Q: What are the two sequences?

A: The target, a GIY-YIG nuclease family protein from Kallipyga: MLNEKKTYTTYILKCSDGTYYTGYARSLEDRIRLHQEGRGAKYTRSRRPVRLAASWPFSSRSTAMKLEAAIKKCSHKEKEVLVQKKPSPKQMEEDFLKNNKSCS

The starting minibinder, 89 residues long: MSLLEKAINILKKGVIEVNEGEFTEDWLNFLNEVLNDPEGFAHGEKGGMTEEDIVDDLLIRFKEAVEELPKKSQKKLEKTIKKVEKLLQ

Backbone model:
């Protein structure tokens, strides 16, 4: 089947209070639906509605998890840059995982 | 022992026992990073998440990752998941 290859997506949501929530998921669409229903995470439940601000698909769970962790260390302004520029998944991996850089 | 430390220890024990190669290695590395820098794990901003928020999020992600394992491994990790769920009650 054409879709048997698994995808792991690192994502940033913008919450109703203007803050960002960073996560990763195998099914981004299902995960966002859970967040909107108040079943996604405690943090987002009280900060609904949420919207997808950026996402980066990968074929490796390890890569998606490591990128999530790296993004969580970014400041609000650094996350704003990521959301505005939306670097490619390859650029994100090179910038954050191979070069050990924080945001930008 | 804090709520976060308890949860991380339970998850570590489970992933070691199931011994699922890259899954185990990835989760051990991830859990160590969270334990060593919980503030850096904060999903939100302005002081981040509480320990309960962090544990809740860890559990949600763990359940999703476990669904991709062989069914024998999923079964072995059911008790790990239930132990962490009890911490959140």
């Amino acid at each position: 089947m054409l879709n048997e290859k698994k995808t792991y997506t690192t994502y940033i949501l913008k919450c109703s209070d203007g803050t960002y929530y960073t996560g990763y998921a195998r099914s981004l669409e299902d995960r966002i639906r859970l967040h909107q229903e108040g079943r996604g995470a405690k943090y987002t439940r009280s900060r609904r509605p949420v919207r997808l601000a950026a996402s980066w698909p990968f074929s490796s769970r390890s890569t998606a998890m490591k990128l999530e962790a790296a993004i969580k260390k970014c400041s609000h302004k650094e996350k704003e840059v990521l959301v505005q520029k939306k670097p490619s998944p390859k650029q994100m991996e090179e910038d954050f995982l191979k070069n050990n850089k924080s945001c930008s | 022992m804090s709520l976060l430390e308890k949860a991380i220890n339970i998850l570590k024990k489970g992933v070691i026992e199931v011994n699922e190669g890259e899954f185990t290695e990835d989760w051990l590395n991830f859990l160590n990073e969270v334990l060593n820098d919980p503030e850096g794990f904060a999903h939100g901003e302005k002081g981040g998440m509480t320990e309960e928020d962090i544990v809740d999020d860890l559990l949600i992600r763990f359940k999703e990752a476990v669904e991709e394992l062989p069914k024998k491994s999923q079964k072995k990790l059911e008790k790990t998941i239930k132990k962490v769920e009890k911490l959140l009650q």

Q: What is the site like?

A: It is rich in positive charge, with the target's Arg26, Lys42, Arg61, Lys72, Lys73 and Lys79 around Tyr21, Tyr24, Met65 and Glu68. The binder meets it with its second and third helices and the loop between them. Every structure and outcome here is computed, not measured.

Q: What does Asp26Lys+Glu45Asp do to the binder?

A: Asp26, in the second helix, hydrogen-bonds to the target's Ser62. Glu45, in the loop, bonds to the target's Tyr20 backbone, His76 and Lys79. The mutant ranks worse and has no reliable placement. Shortening Glu45 may put its partners out of reach, but the charge reversal could also contribute.

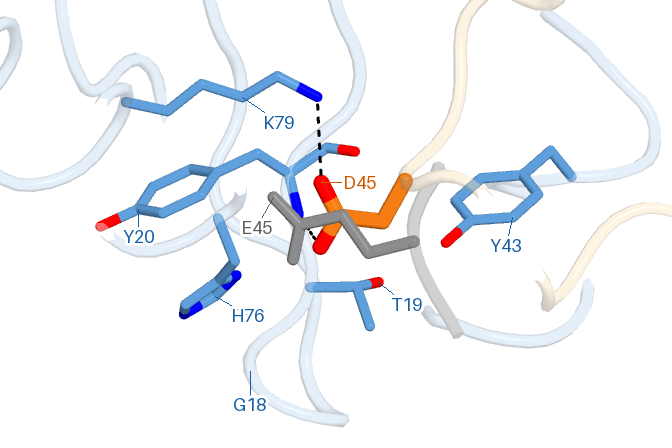
Glu45Asp is shown near the target's Tyr20, His76 and Lys79, with the old side chain gray, the new one orange and target residues blue. In every panel, a dashed line is a polar contact in that particular model; the text goes by what most predictions agree on, which may be fewer bonds.

Q: And Ile10Leu+His43Lys?

A: Ile10, in the first helix, makes no lasting target contact. The loop's His43 lies against the target's Tyr21 and bonds to its Lys72 and Thr22 backbone. The ranking is essentially unchanged, so the starting design stays. Leu10 makes no contact either and Lys43 only grazes Lys72, suggesting that the histidine is dispensable.

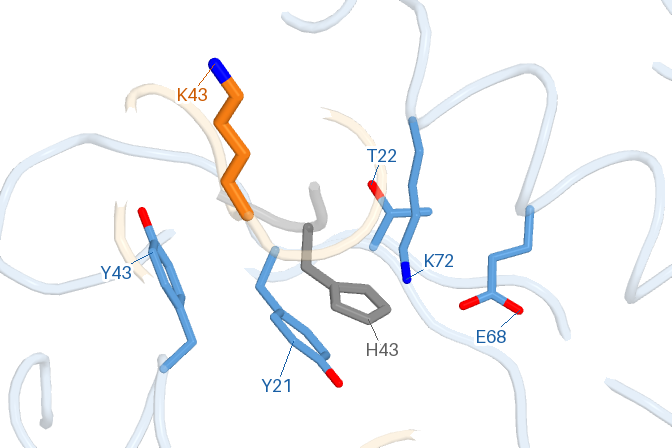
His43Lys is shown with the target's Tyr21, Thr22 and Lys72.

Q: What about Glu22Leu+Asp26Gly?

A: Both sit in the second helix, where Glu22 brushes the target's Ser60 and Ser62, and Asp26 bonds to Ser62. The pair is predicted to diminish binding, and the complex is too uncertain to read. Removing acids from a basic site may cost attraction, and glycine can loosen a helix.

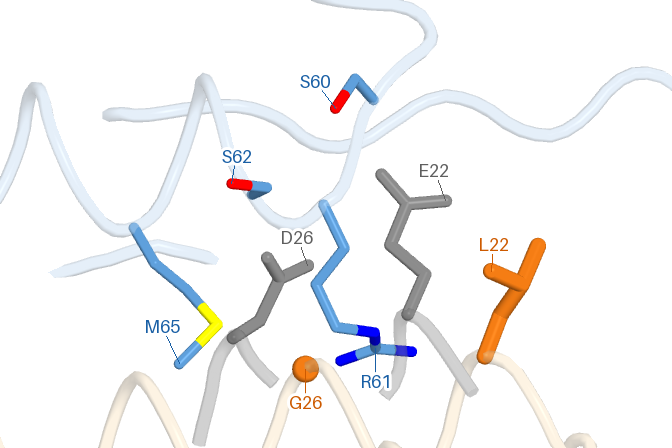
Glu22Leu+Asp26Gly is shown beside the target's Ser60, Ser62 and Met65.

Q: What if two aspartates become amides, in Asp26Asn+Asp56Asn?

A: Asp26 has its bond to the target's Ser62, while Asp56, in the third helix, rests against the target's Lys42 and bonds to its backbone. This mutant ranks far worse, with no trustworthy binding geometry. Asparagine keeps the shape but drops the charge, which may matter especially where Asp56 accepts a backbone hydrogen bond.

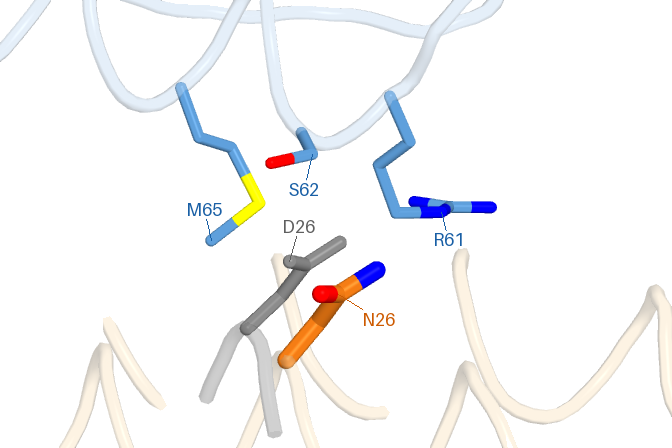
Asp26Asn is shown near the target's Arg61, Ser62 and Met65.

Q: How does Asp26Gln+Glu68Gly fare?

A: Besides Asp26 at the target's Ser62, this changes the third helix's Glu68, which bonds to the target's Tyr8 and forms salt bridges with its Arg26 and Arg61. The mutant ranks about level and is not kept. Neither new residue holds a contact, though the binder's Ile60 settles against the target's Ala41. Apparently neither acid is essential, so lost charge at position 26 cannot by itself explain the earlier setbacks.

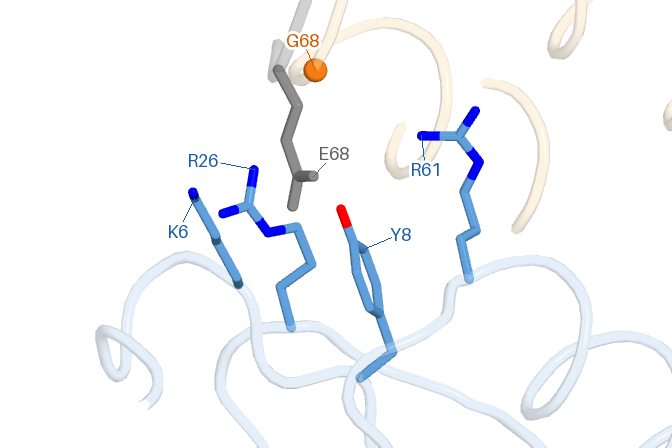
Glu68Gly is shown with the target's Tyr8, Arg26 and Arg61.

Q: And Asp57Gln+Glu68Asp?

A: Asp57, in the third helix, bonds to the target's Tyr21 and lies near the like charge of the target's Glu68. The binder's own Glu68 reaches the target's Tyr8, Arg26 and Arg61. Predicted binding diminishes, and no dependable arrangement emerges. Since position 68 tolerates glycine in the previous mutant, losing Asp57 is the likelier cause.

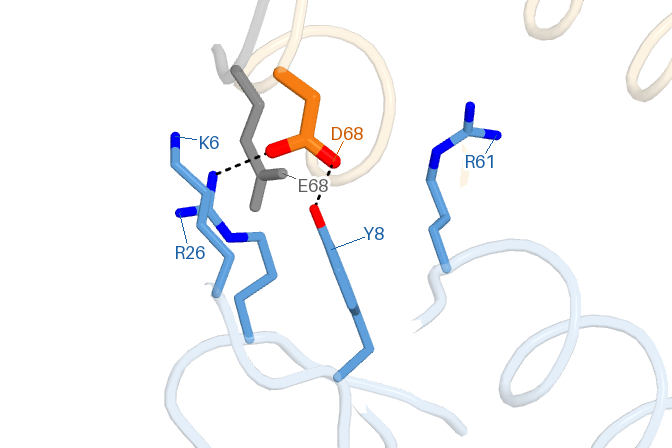
Glu68Asp is shown facing the target's Tyr8, Arg26 and Arg61.

Q: What comes of Asp26Asn+Ile60Lys?

A: Asp26 bonds to the target's Ser62, and Ile60, in the third helix, skims the target's Arg31, Gly40 and Ala41. The result ranks far worse, with the binder's position unresolved. Lysine may be repelled by Arg31, although Asn26 appears in both steep drops so far and could share the blame.

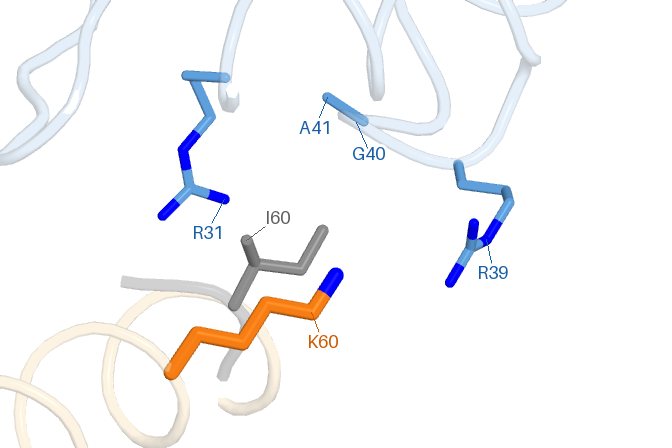
Ile60Lys is shown beside the target's Arg31, Gly40 and Ala41.

Q: What about the hydrophobic replacements Asp57Val+Glu64Leu?

A: Asp57 bonds to the target's Tyr21, and Glu64, further along the third helix, lightly touches the target's Tyr24, Ala25, Arg26 and Arg31. Binding is predicted to diminish sharply, and the modelled complex is unreliable. Neither new side chain can hydrogen-bond or balance a charge, which probably suits this polar surface poorly.

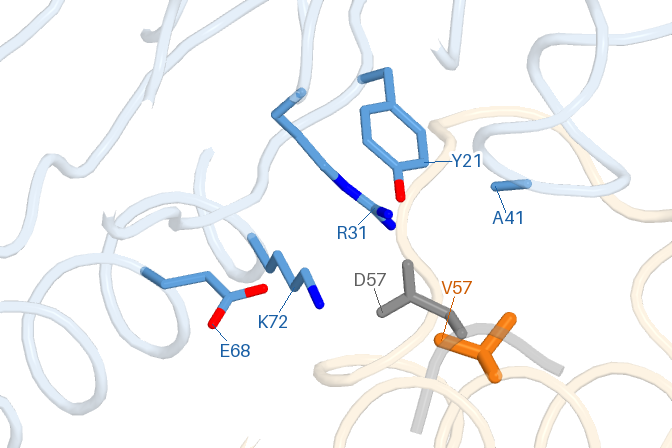
Asp57Val is shown with the target's Tyr21, Glu68 and Lys72.

Q: And Glu22Asn+Gly44Leu?

A: Glu22 brushes the target's Ser60 and Ser62, and the loop's Gly44 just reaches the target's Tyr20, Tyr43 and Lys79. The ranking hardly moves, and the starting design remains. Asn22 grazes the target's Arg61, while Leu44 has no stable partner. The binder's Asp26 loses its Ser62 bond, but its Asp53 pairs with the target's Lys42 and its Arg61 bonds to the target's Tyr21, perhaps compensating.

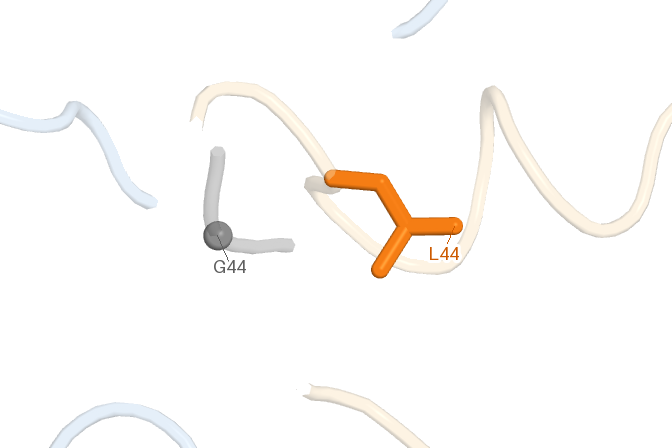
Gly44Leu is shown with the old binder overlaid on the new pose and no target residue close enough to draw.

Q: What happens with Phe30Arg+Glu78Lys?

A: Phe30, in the second helix, lies against the target's Met65, and Glu78, in the fourth, has no regular target contact. The mutant ranks far better and becomes the best design so far, so both replacements carry forward.

Arg30 keeps the Met65 contact and adds a salt bridge to the target's Glu68, despite the nearby Lys72. Elsewhere, the binder's Asp26, Ile60 and Arg61 gain contacts with the target's Met65, Ala41 and Tyr21, respectively. Arginine plausibly fits because its stem covers methionine while its tip reaches an acid. Lys78 stays off the interface, but its share is not isolated.

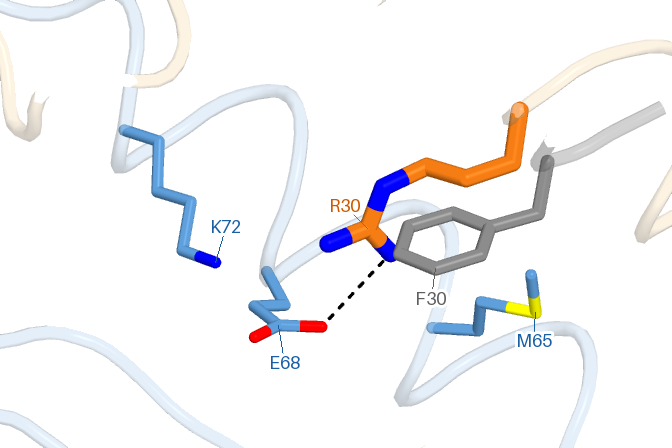
Phe30Arg is shown with the target's Met65, Glu68 and Lys72.

Q: On that background, what does Glu45Gln+Asp56Leu do?

A: Glu45 lies against the target's Thr19 and bonds to its His76 and Tyr20 backbone, while Asp56 bonds to the target's Lys42 backbone. The mutant ranks far worse than the best design so far. Gln45 shifts to the target's Tyr21 and Tyr43, Leu56 disengages, and the binder's Phe41, Met49 and Glu52 lose contacts. The two acids seem to anchor this stretch, and some new contacts in the third helix do not compensate.

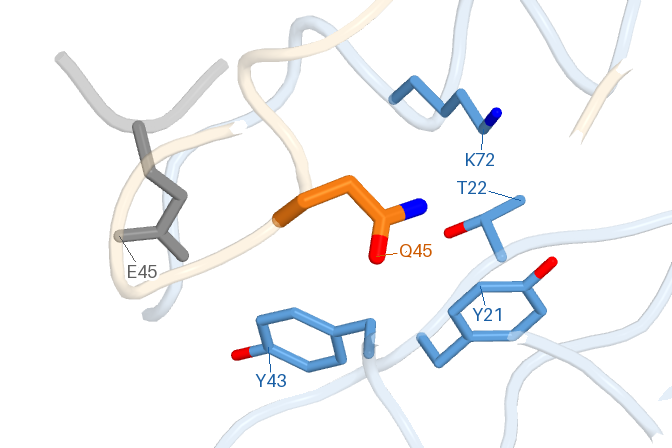
Glu45Gln is shown near the target's Tyr21 and Tyr43, with the old binder overlaid on the new pose.

Q: And Glu22Asp+Ala65Met?

A: Glu22 skims the target's Ser62, and Ala65, in the third helix, sits against the target's Arg61. A large drop in binding is predicted. Asp22 grazes that arginine, and the new methionine touches the target's Tyr24, Arg61 and Met65. The binder's Glu45 and Glu64 even gain salt bridges. These contacts do not explain the loss, though crowding at position 65 is possible.

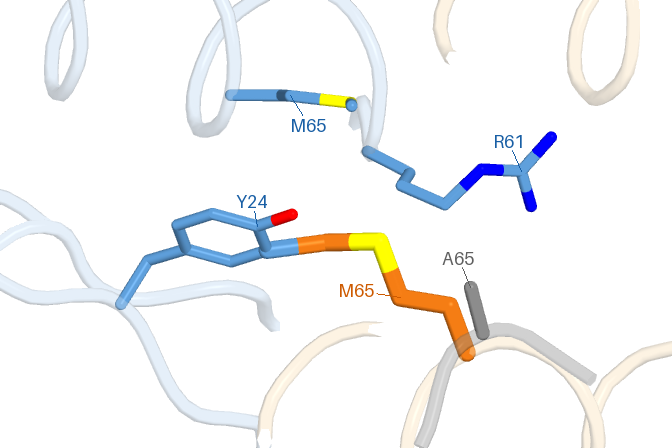
Ala65Met is shown with the target's Tyr24, Arg61 and Met65.

Q: What about shortening two side chains, in Glu52Asp+Asp57Ser?

A: Glu52, in the third helix, rests against the target's Lys42. Asp57 bonds to the target's Tyr21 and now also pairs with its Lys72. This one ranks far worse. Asp52 keeps its contact and adds a salt bridge to Lys42, whereas Ser57 hardly reaches Tyr21 and loses Lys72. That points to Asp57, in line with the glutamine and valine mutants.

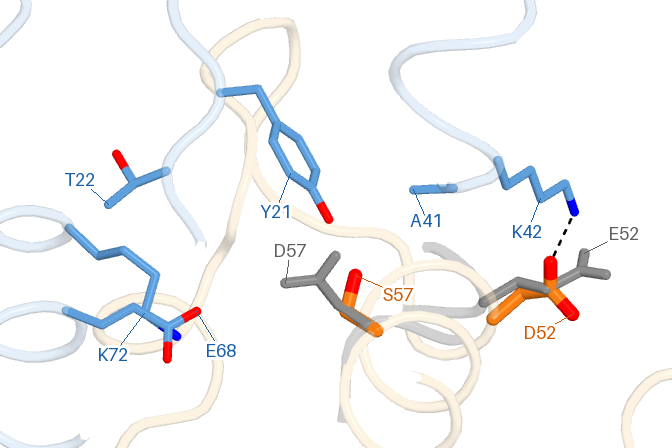
Glu52Asp+Asp57Ser is shown with the target's Tyr21, Lys42 and Lys72.

Q: How does Glu64Phe+Glu68Thr compare?

A: Glu64 now bonds to the target's Arg26 backbone and pairs with the target's Arg61. The binder's Glu68 pairs with both arginines and bonds to the target's Tyr8. Predicted binding diminishes greatly, and no convincing complex forms. Stripping both acids probably leaves the arginines poorly matched, and the earlier tolerance of Gly68 casts more suspicion on Phe64.

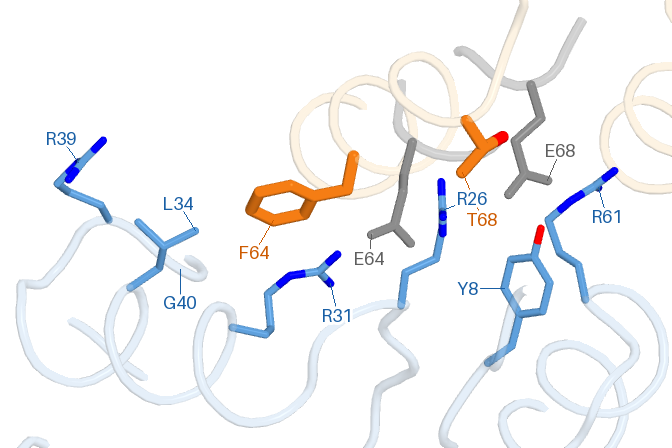
Glu64Phe+Glu68Thr is shown among the target's Tyr8, Arg26, Arg31 and Arg61.

Q: And His43Ser+Arg61Tyr?

A: His43 touches the target's Tyr21, Thr22 and Lys72. The binder's Arg61, in the third helix, lies against the target's Tyr24, bonds to its Tyr21 and Thr22 backbone, and pairs with its Glu68 close to Lys72. The mutant ranks worse. Ser43 bonds to the target's Thr22 and Lys72, while Tyr61 bonds to its Tyr11 and Tyr21 and touches Gly23 and Tyr24. The salt bridge to Glu68 goes, as does the binder's Glu52 contact with the target's Lys42, but the cause is unclear.

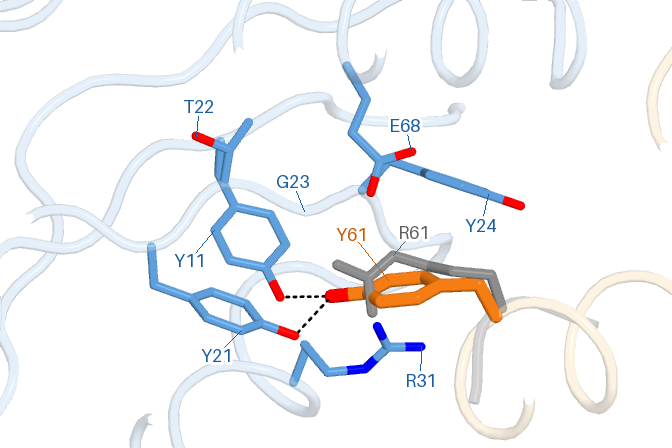
Arg61Tyr is shown with the target's Tyr11, Tyr21, Tyr24 and Glu68.

Q: What does Arg30Lys+Asp53Gly do?

A: Arg30 covers the target's Met65 and pairs with its Glu68. Asp53, in the third helix, brushes the target's Lys42 and Tyr43. The pair is predicted to diminish binding substantially. Lys30 keeps arginine's partners and Gly53 still grazes Lys42, but the binder's Asp26, Phe41 and Glu52 lose contacts while its loop gains others. Glycine may destabilize the helix, or lysine may substitute imperfectly for arginine's broader tip.

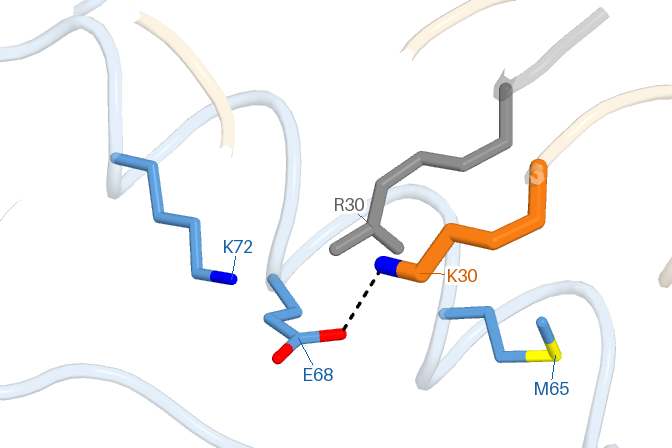
Arg30Lys is shown with the target's Met65, Glu68 and Lys72.

Q: And Gly40Asn+Arg61His?

A: The loop's Gly40 lightly touches the target's Lys72 and Lys73. The binder's Arg61 contacts the target's Tyr21, Thr22, Tyr24 and Glu68, with Lys72 nearby. The mutant is predicted to boost binding, and both replacements are kept.

Asn40 remains peripheral, while His61 lies against Tyr24 and bonds to its backbone. The binder's Arg30 gains the target's Ala69 and its Glu33 pairs with Lys73, though its Phe41 and His43 each lose some packing. Relief of repulsion from Lys72 may help, but tyrosine removes that charge too, so histidine's smaller size, its backbone bond or Asn40 may make the difference.

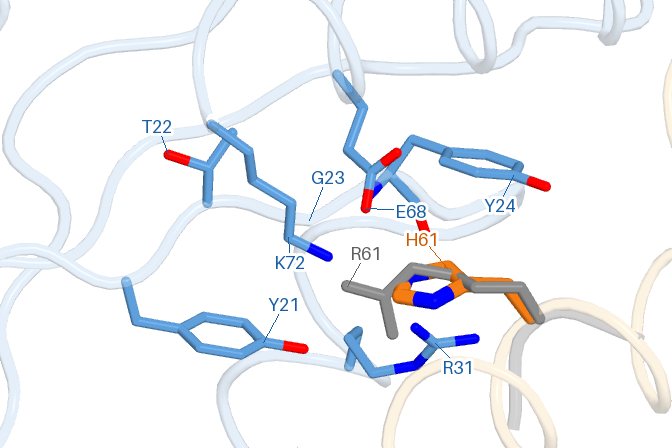
Arg61His is shown with the target's Tyr21, Tyr24, Glu68 and Lys72.

Q: Which design is best overall?

A: The one carrying Phe30Arg+Gly40Asn+Arg61His+Glu78Lys, which ranks far better than the start and has a confidently predicted interface.

Its sequence: MSLLEKAINILKKGVIEVNEGEFTEDWLNRLNEVLNDPENFAHGEKGGMTEEDIVDDLLIHFKEAVEELPKKSQKKLKKTIKKVEKLLQ

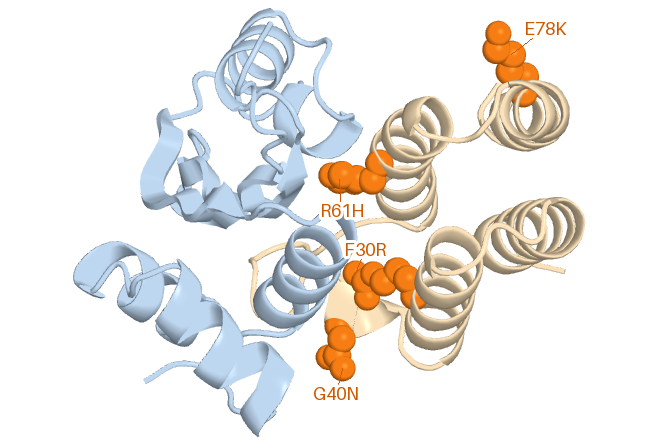
The final complex is shown with the target pale blue, the binder pale orange and the side chains that differ from the start as orange spheres.

Q: What does this target want from a binder?

A: The predictions favor well-placed acids: Glu45 at the target's Tyr20, His76 and Lys79, Asp56 at its Lys42 backbone, Asp57 between its Tyr21 and Lys72, and Glu64 among its arginines. Every mutant that alters one of these ranks worse, although replacements always come in pairs, so individual credit is inferred.

They also favor Trp27 and Arg30 over the target's Met65, and a compact His61 against its Tyr24. Arg30's salt bridge to the target's Glu68 is not evident in the final model, so charge pairing may be only part of its value. The binder's positions 26, 43 and 68 each tolerate a replacement in one pairing, despite their hydrogen bonds.

The changes to avoid, on these predictions, are neutralizing or shortening the key acids, and probably lysine at binder position 60, glycine at 53 and bulk at 65.